Side-chain recognition between a minibinder and a Pedobacter DUF4440 protein

The target is a DUF4440 domain-containing protein from Pedobacter, or possibly one domain of it: MKKIILSLLLITSCVFAKAQETASKEETEVAAVVEKLREAMISGNKSDLESVVSADLTYGHSGGKIQNKAAFVADITSKRSDFKTIELTKQSITIQNNVAIVRHVLIADTNDGGKPAHISLGVVLVLKKEKKDWKIIARRAFHAD

The starting design is a minibinder of 68 residues: SMEEMVYKLAKAAKKIVLLPLATTRARSDKGSDPFKKSKRLYDKLKAAKTPEDMVRVMEEVVRELGLA

Predicted complex (target, then binder):
Amino acid sequence: MKKIILSLLLITSCVFAKAQETASKEETEVAAVVEKLREAMISGNKSDLESVVSADLTYGHSGGKIQNKAAFVADITSKRSDFKTIELTKQSITIQNNVAIVRHVLIADTNDGGKPAHISLGVVLVLKKEKKDWKIIARRAFHAD
Amino acid sequence: SMEEMVYKLAKAAKKIVLLPLATTRARSDKGSDPFKKSKRLYDKLKAAKTPEDMVRVMEEVVRELGLA
């Protein structure tokens, strides 16, 4: 028991120290929001989805459809949009003041309405830091070409 | 209880370690060595359920990433 606690303290200290060397505090916070969105889109957990997006969210699909927060959350929770896996690659994070722009390629296996598909999309996310929390205010997916 | 506290601490540490794995994976090209290593370690850590298994995997992460 005490050895496990000591190990956990040493592990987290090493990882935390390394993270501070490689990214700013703001960059780390933005990356955490993006990872939480990725996991929440797979799980369909409503509370997690709502925690990472702004009330004023505009969510743009690759086909041009724009949804507000309520419509986006409803699509994920109902499985009308059903992400089975999401892999993010080529991610960049640019921060200026209280605004962050995240770009990545989203590669996913989906099962929207029971119809399996494999997709690969470019994505832009815009986040704004409101008080202490970064929130996604806009997302646009597009066909990368 | 001590067991509950250890489990809660292990889960908290797991969250701390998972994030840099996810971040390294996301910024990498798919199929690159950093992508493959980060994905393997992320999946292994995510699957660990007991504090003992979580510690074992996290020690592997520290070793594989060259964290001292």
């Amino acid at each position: 028991m005490k050895k496990i606690i000591l190990s956990l303290l040493l592990i987290t200290s090493c990882v935390f120290a390394k993270a501070q060397e490689t990214a700013s505090k703001e960059e780390t916070e933005v990356a955490a929001v993006v990872e939480k969105l990725r996991e929440a889109m797979i799980s369909g957990n409503k509370s997690d989805l709502e925690s990472v997006v702004s009330a004023d969210l505009t969510y743009g699909h690759s086909g041009g459809k724009i949804q507000n927060k309520a419509a986006f959350v409803a699509d994920i929770t109902s499985k009308r949009s059903d992400f089975k896996t999401i892999e993010l690659t080529k991610q960049s994070i640019t921060i200026q003041n209280n605004v962050a722009i995240v770009r990545h390629v989203l590669i996913a296996d989906t099962n929207d309405g029971g119809k399996p598909a494999h997709i690969s999309l470019g994505v832009v996310l815009v986040l704004k830091k409101e008080k202490k929390d970064w929130k996604i205010i806009a997302r646009r997916a597009f066909h990368a070409d | 209880s001590m067991e509950e506290m250890v489990y809660k601490l292990a889960k908290a540490a797991k969250k701390i370690v998972l994030l840099p794995l996810a971040t390294t994976r996301a910024r990498s090209d798919k199929g690159s060595d950093p992508f493959k290593k980060s994905k393997r370690l992320y999946d292994k850590l995510k699957a660990a359920k007991t504090p003992e298994d979580m510690v074992r995997v996290m020690e592997e992460v520290v070793r594989e990433l060259g964290l001292a």

The site has two parts. The target's N-terminal helix presents a hydrophobic stripe, including I4, L8, I11 and V15, to the binder's first and third helices. A more polar patch combines the target's helical E35, R38 and E39 with the strand and loop from E87 to Q91, and faces the end of the binder's first helix, the following loop and the second helix.

Structures and outcomes are computed rather than measured, each effect coming from a comparison of modelled interfaces. Every design is made from, and judged against, the best so far, called the reference. Mutations are always in the binder.

The first design combines K30N and Y42W. In the binder's loop, K30 forms a salt bridge with target E87, while Y42 on the second helix hydrogen-bonds to target E35, R38 and E39. Predicted binding is much weaker. No reliable pose emerges, so the cause stays open.

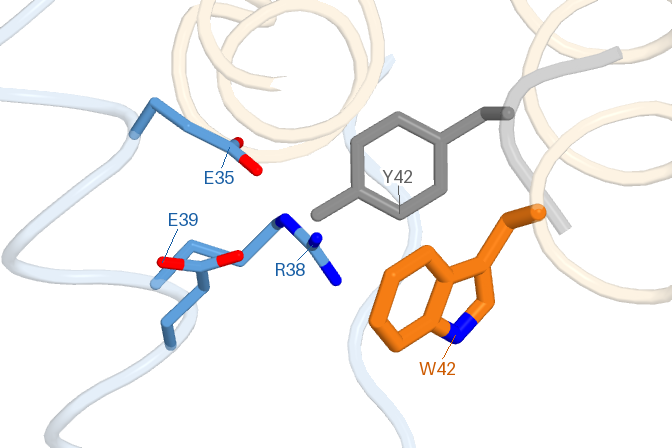
Y42W, laid onto the reference pose beside target E35, R38 and E39, with the old side chain gray, the new one orange and target residues blue. Here and below, any dashes link polar atoms that lie close in one sampled model; the text follows the consensus of the predictions, so the two can differ.

K30N is next paired with P51F, changing the same bridging lysine and a third-helix proline that grazes target I4. The pair greatly weakens predicted binding. With the binder's placement uncertain, the lost charge cannot be separated from the added bulk.

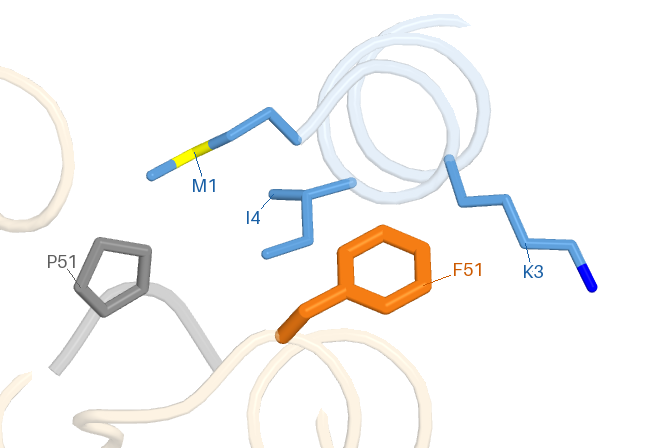
P51F, laid onto the reference pose near target M1, K3 and I4.

R25Q replaces a first-helix arginine that also bridges to target E87, and D29L a loop aspartate that brushes target K90. Predicted binding is far weaker, and the model cannot place the binder securely. Removing charges that complement these target residues may contribute.

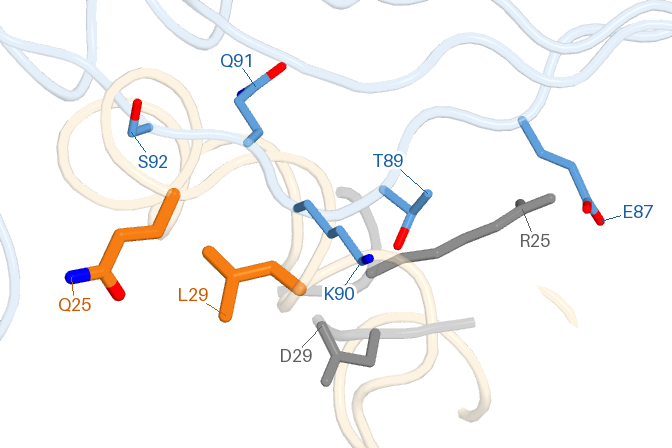
R25Q and D29L, overlaid on the reference pose near target E87, T89 and K90.

S28N and D29Y alter neighbouring loop residues, the serine hydrogen-bonded to target K90 backbone to backbone and the aspartate just reaching it. Much weaker predicted binding follows. The pose is unreliable, but larger side chains could disturb the loop shape needed for backbone pairing.

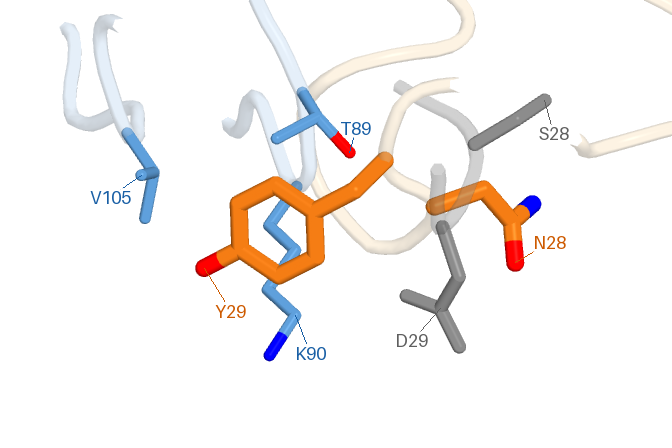
S28N and D29Y, overlaid on the reference pose near target T89, K90 and V105.

On the first helix, V17E changes a valine at the fringe of target I11 and V15. With it, A26G changes an alanine that rests against target L88 and Q91 and shares backbone hydrogen bonds with K90 and Q91. Predicted binding weakens sharply, leaving no dependable pose. A charge beside the hydrophobic stripe or a glycine loosening the helix end could be responsible.

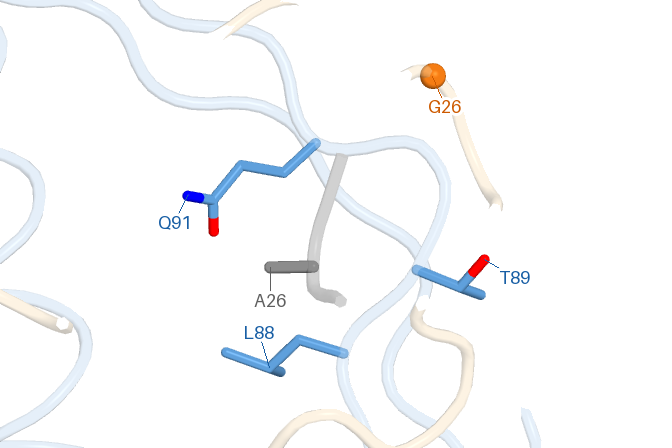
A26G, laid onto the reference pose beside target L88, T89 and Q91.

R27E and S28Y change an arginine that skims target K90 and Q91 and the serine paired with the K90 backbone. This design is predicted to bind more weakly. Its placement is too uncertain for contacts to explain why.

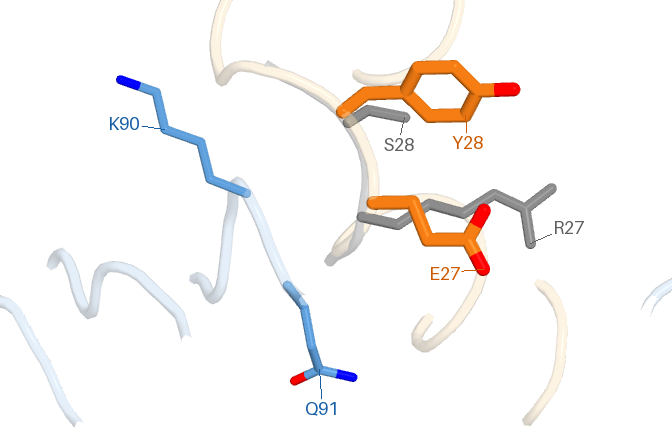
S28Y and R27E beside target K90 and Q91.

R25Q, K39R and Y42W together alter two residues that bridge to target E87, from the first and second helices, and the tyrosine bonded to target E35, R38 and E39. The result is far weaker predicted binding. Without a trustworthy pose, no single mutation can be blamed.

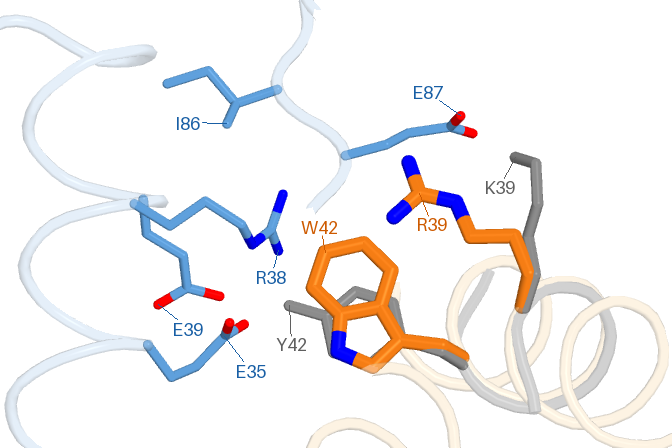
Y42W and K39R, overlaid on the reference pose near target E35, R38, E39 and E87.

R25G and R27K replace the arginine bridging to target E87 and the one skimming target K90 and Q91. Predicted binding is much weaker, and the binder's position is unresolved. Since lysine keeps the charge at position 27, the helix-weakening glycine is the likelier cause, though it is not tested alone.

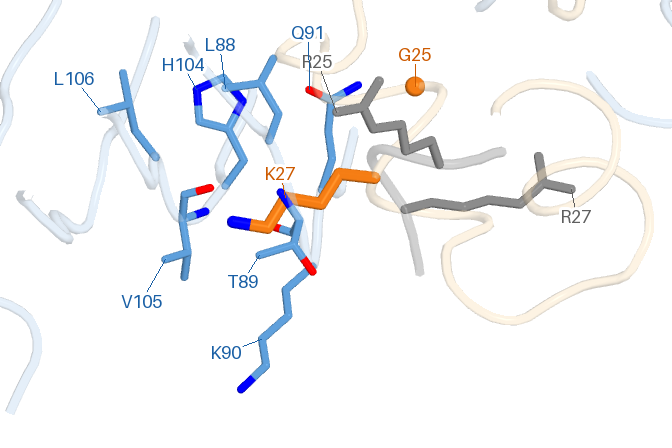
R25G and R27K, laid onto the reference pose near target L88 to Q91 and H104 to L106.

The next design carries K11E, P20F and K30N. On the first helix, K11 has no lasting target contact and P20 only grazes target V15, while K30 bridges from the loop to target E87. Predicted binding is far stronger, and this design becomes the reference. F20 now lies against target V15 and K18. N30 makes a backbone hydrogen bond to target T89 and nestles against T89 and I107, binder F35 gains contact with target E87, and E11 stays out of the interface. Phenylalanine plausibly covers more of the stripe while removing a proline that strains the helix. K30N also occurs in two designs with much weaker predicted binding, so its value may depend on its companions, and the gain belongs to the three mutations together.

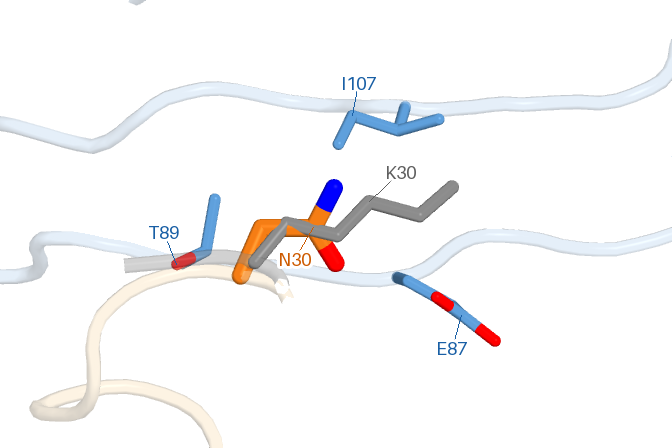
K30N beside target E87, T89 and I107.

L9V and K46A shorten a first-helix leucine and a second-helix lysine, which in the new reference lightly touch target L8 and E39 respectively. Predicted binding weakens. V9 settles against target L8, but A46 has no steady partner, and binder V62 loses target C14. Removing a positive charge near the acidic patch may outweigh the closer fit at position 9.

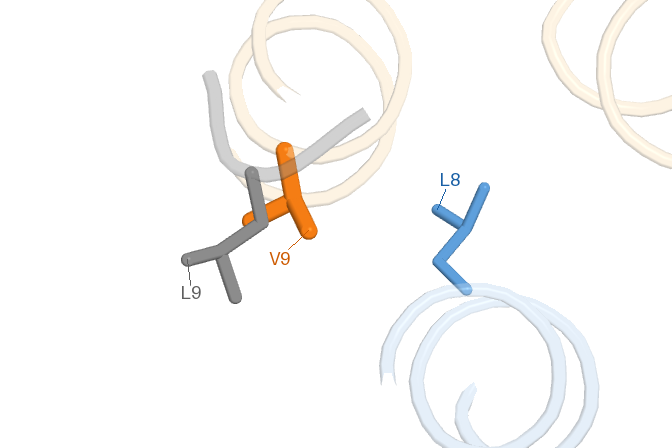
L9V beside target L8.

On the third helix, V55A changes a valine seated on target L8, and V62L one seated on target I11 and C14. The pair gives weaker predicted binding. A55 meets target I4 instead, and L62 retains only I11. Binder L9 gains target I5, while binder L67 loses target V15. Shrinking one side chain and enlarging another seems to upset the fit along the stripe, although both remain hydrophobic.

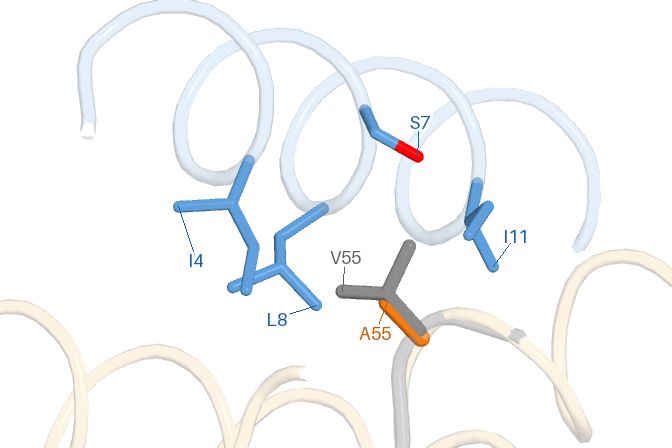
V55A among target I4, S7, L8 and I11.

I16M, T23W and K39Q come next. On the first helix, I16 brushes target T12 and V15, and T23 brushes target A31, while K39 lies along target E87 in a salt bridge. Binding is predicted to be weaker. M16 nevertheless contacts target T12, V15 and F16, and W23 spreads over target A19, T22, A23 and A31. Q39 scarcely reaches target E87, which binder F35 also loses. The added nonpolar contact apparently fails to repay the loosened hold on that glutamate.

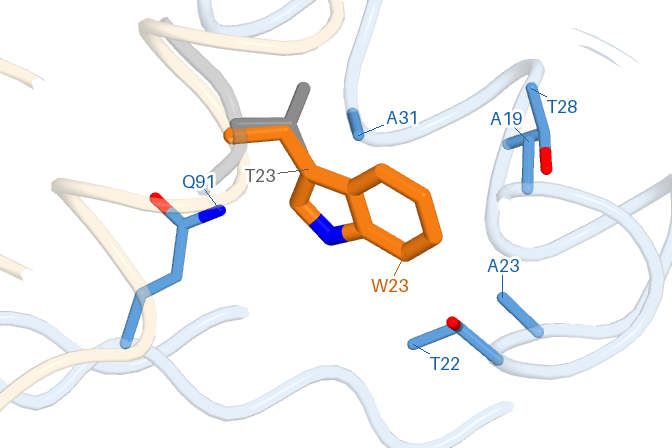
T23W among target A19, T22, A23 and A31.

R25Q and Y42W now return as a pair. In this reference R25 sits near the like charge of target R38, and Y42 still hydrogen-bonds to target E35, R38 and E39. Predicted binding is stronger, and both mutations enter the reference. Q25 only skims target E87, L88 and T89, and W42 makes marginal contact with the tyrosine's former partners, so new contacts do not explain the gain. Relief of repulsion between the arginines might. Both mutations appeared in designs with far weaker predicted binding, but with other companions and on a background where R25 formed a salt bridge.

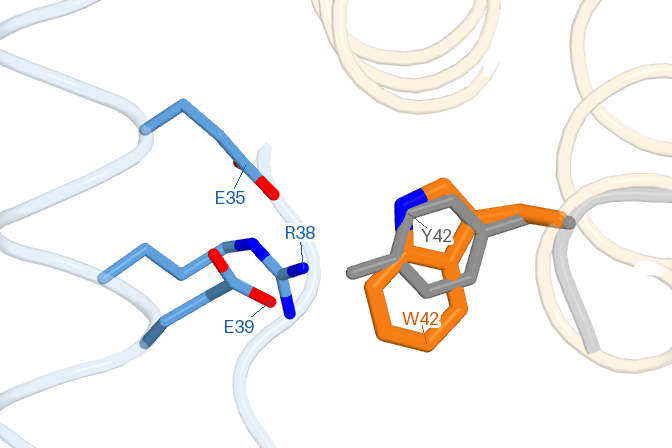
Y42W beside target E35, R38 and E39.

M2G and E52F change a first-helix methionine resting on target M1 and a third-helix glutamate resting on target I4. Predicted binding is essentially unchanged, and the reference stands. G2 hardly reaches target M1, binder E3 loses it, and F52 finds no steady partner. These contacts at the tip of the target helix probably contribute little.

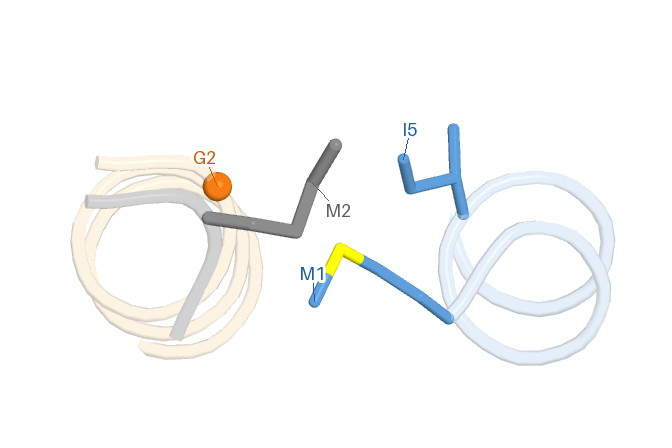
M2G beside target M1 and I5.

L19E, D29L and P51I alter three regions. L19 on the first helix lies against target A32 and E35, D29 brushes target T89 and K90, and P51 grazes target I4. Predicted binding becomes much weaker. E19 has no stable contact, L29 just reaches target K131, and I51 rests on target I4. Binder F20, A22 and A26 lose target A19, E35 and L88 respectively, while binder R27 turns to target E26 and N97. The binder appears to shift, perhaps because a glutamate is unwelcome beside target E35, though the other mutations may share the blame.

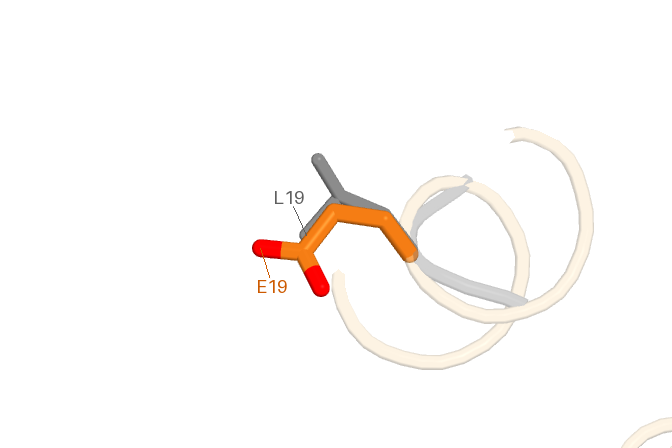
L19E, with the old binder laid onto the new pose and no target residue near enough to draw.

P34L and K39R both lie on the second helix, where P34 has no steady target contact and K39 lies along target E87 in a salt bridge. Predicted binding strengthens, and both mutations are kept. L34 remains outside the interface, R39 preserves the packing and the bridge, and binder Q25 gains a hydrogen bond to target E87. Arginine may organize the polar groups around this glutamate better in the present background, or leucine may steady the helix.

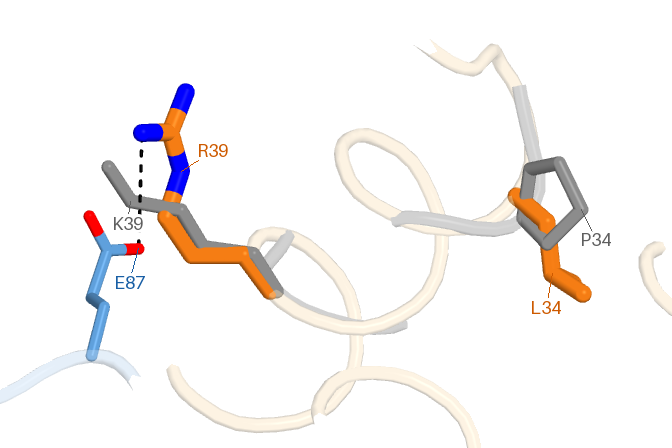
K39R and P34L, shown with target E87.

This last design is the best overall, with far stronger predicted binding than the start and a confidently modelled interface. It carries K11E, P20F, R25Q, K30N, P34L, K39R and Y42W: SMEEMVYKLAEAAKKIVLLFLATTQARSDNGSDLFKKSRRLWDKLKAAKTPEDMVRVMEEVVRELGLA

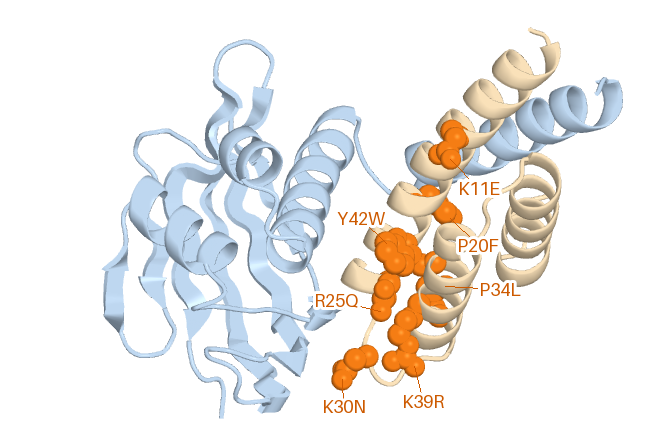
The whole final complex, with the target pale blue, the binder pale orange and the side chains that differ from the start as orange spheres.

Along the target's N-terminal helix, the predictions favor closely fitted nonpolar side chains. Binder V6, A10, V55, M58, V62 and L67 cover the stripe, with an aromatic F20 against target V15, K18 and A19. Valines at 55 and 62 are preferred to the alanine and leucine pair, whereas positions 2 and 52 tolerate change. Binder L19 supplies a nonpolar contact with target A32 and E35.

At the polar patch, the predictions favor small A26 and S28 pairing with the target backbone at K90 and Q91, and N30 against target T89 and I107. Target E87 is best served by a positive residue at binder position 39 with a neutral hydrogen-bond donor at 25, and target E39 by the lysine at 46. Since every mutation is tested in company, the cautions are inferences: avoid acidic residues at 17 and 19, glycine at 25 and 26, bulky replacements at 28 and 29, and extra packing bought at the cost of the salt bridge from position 39.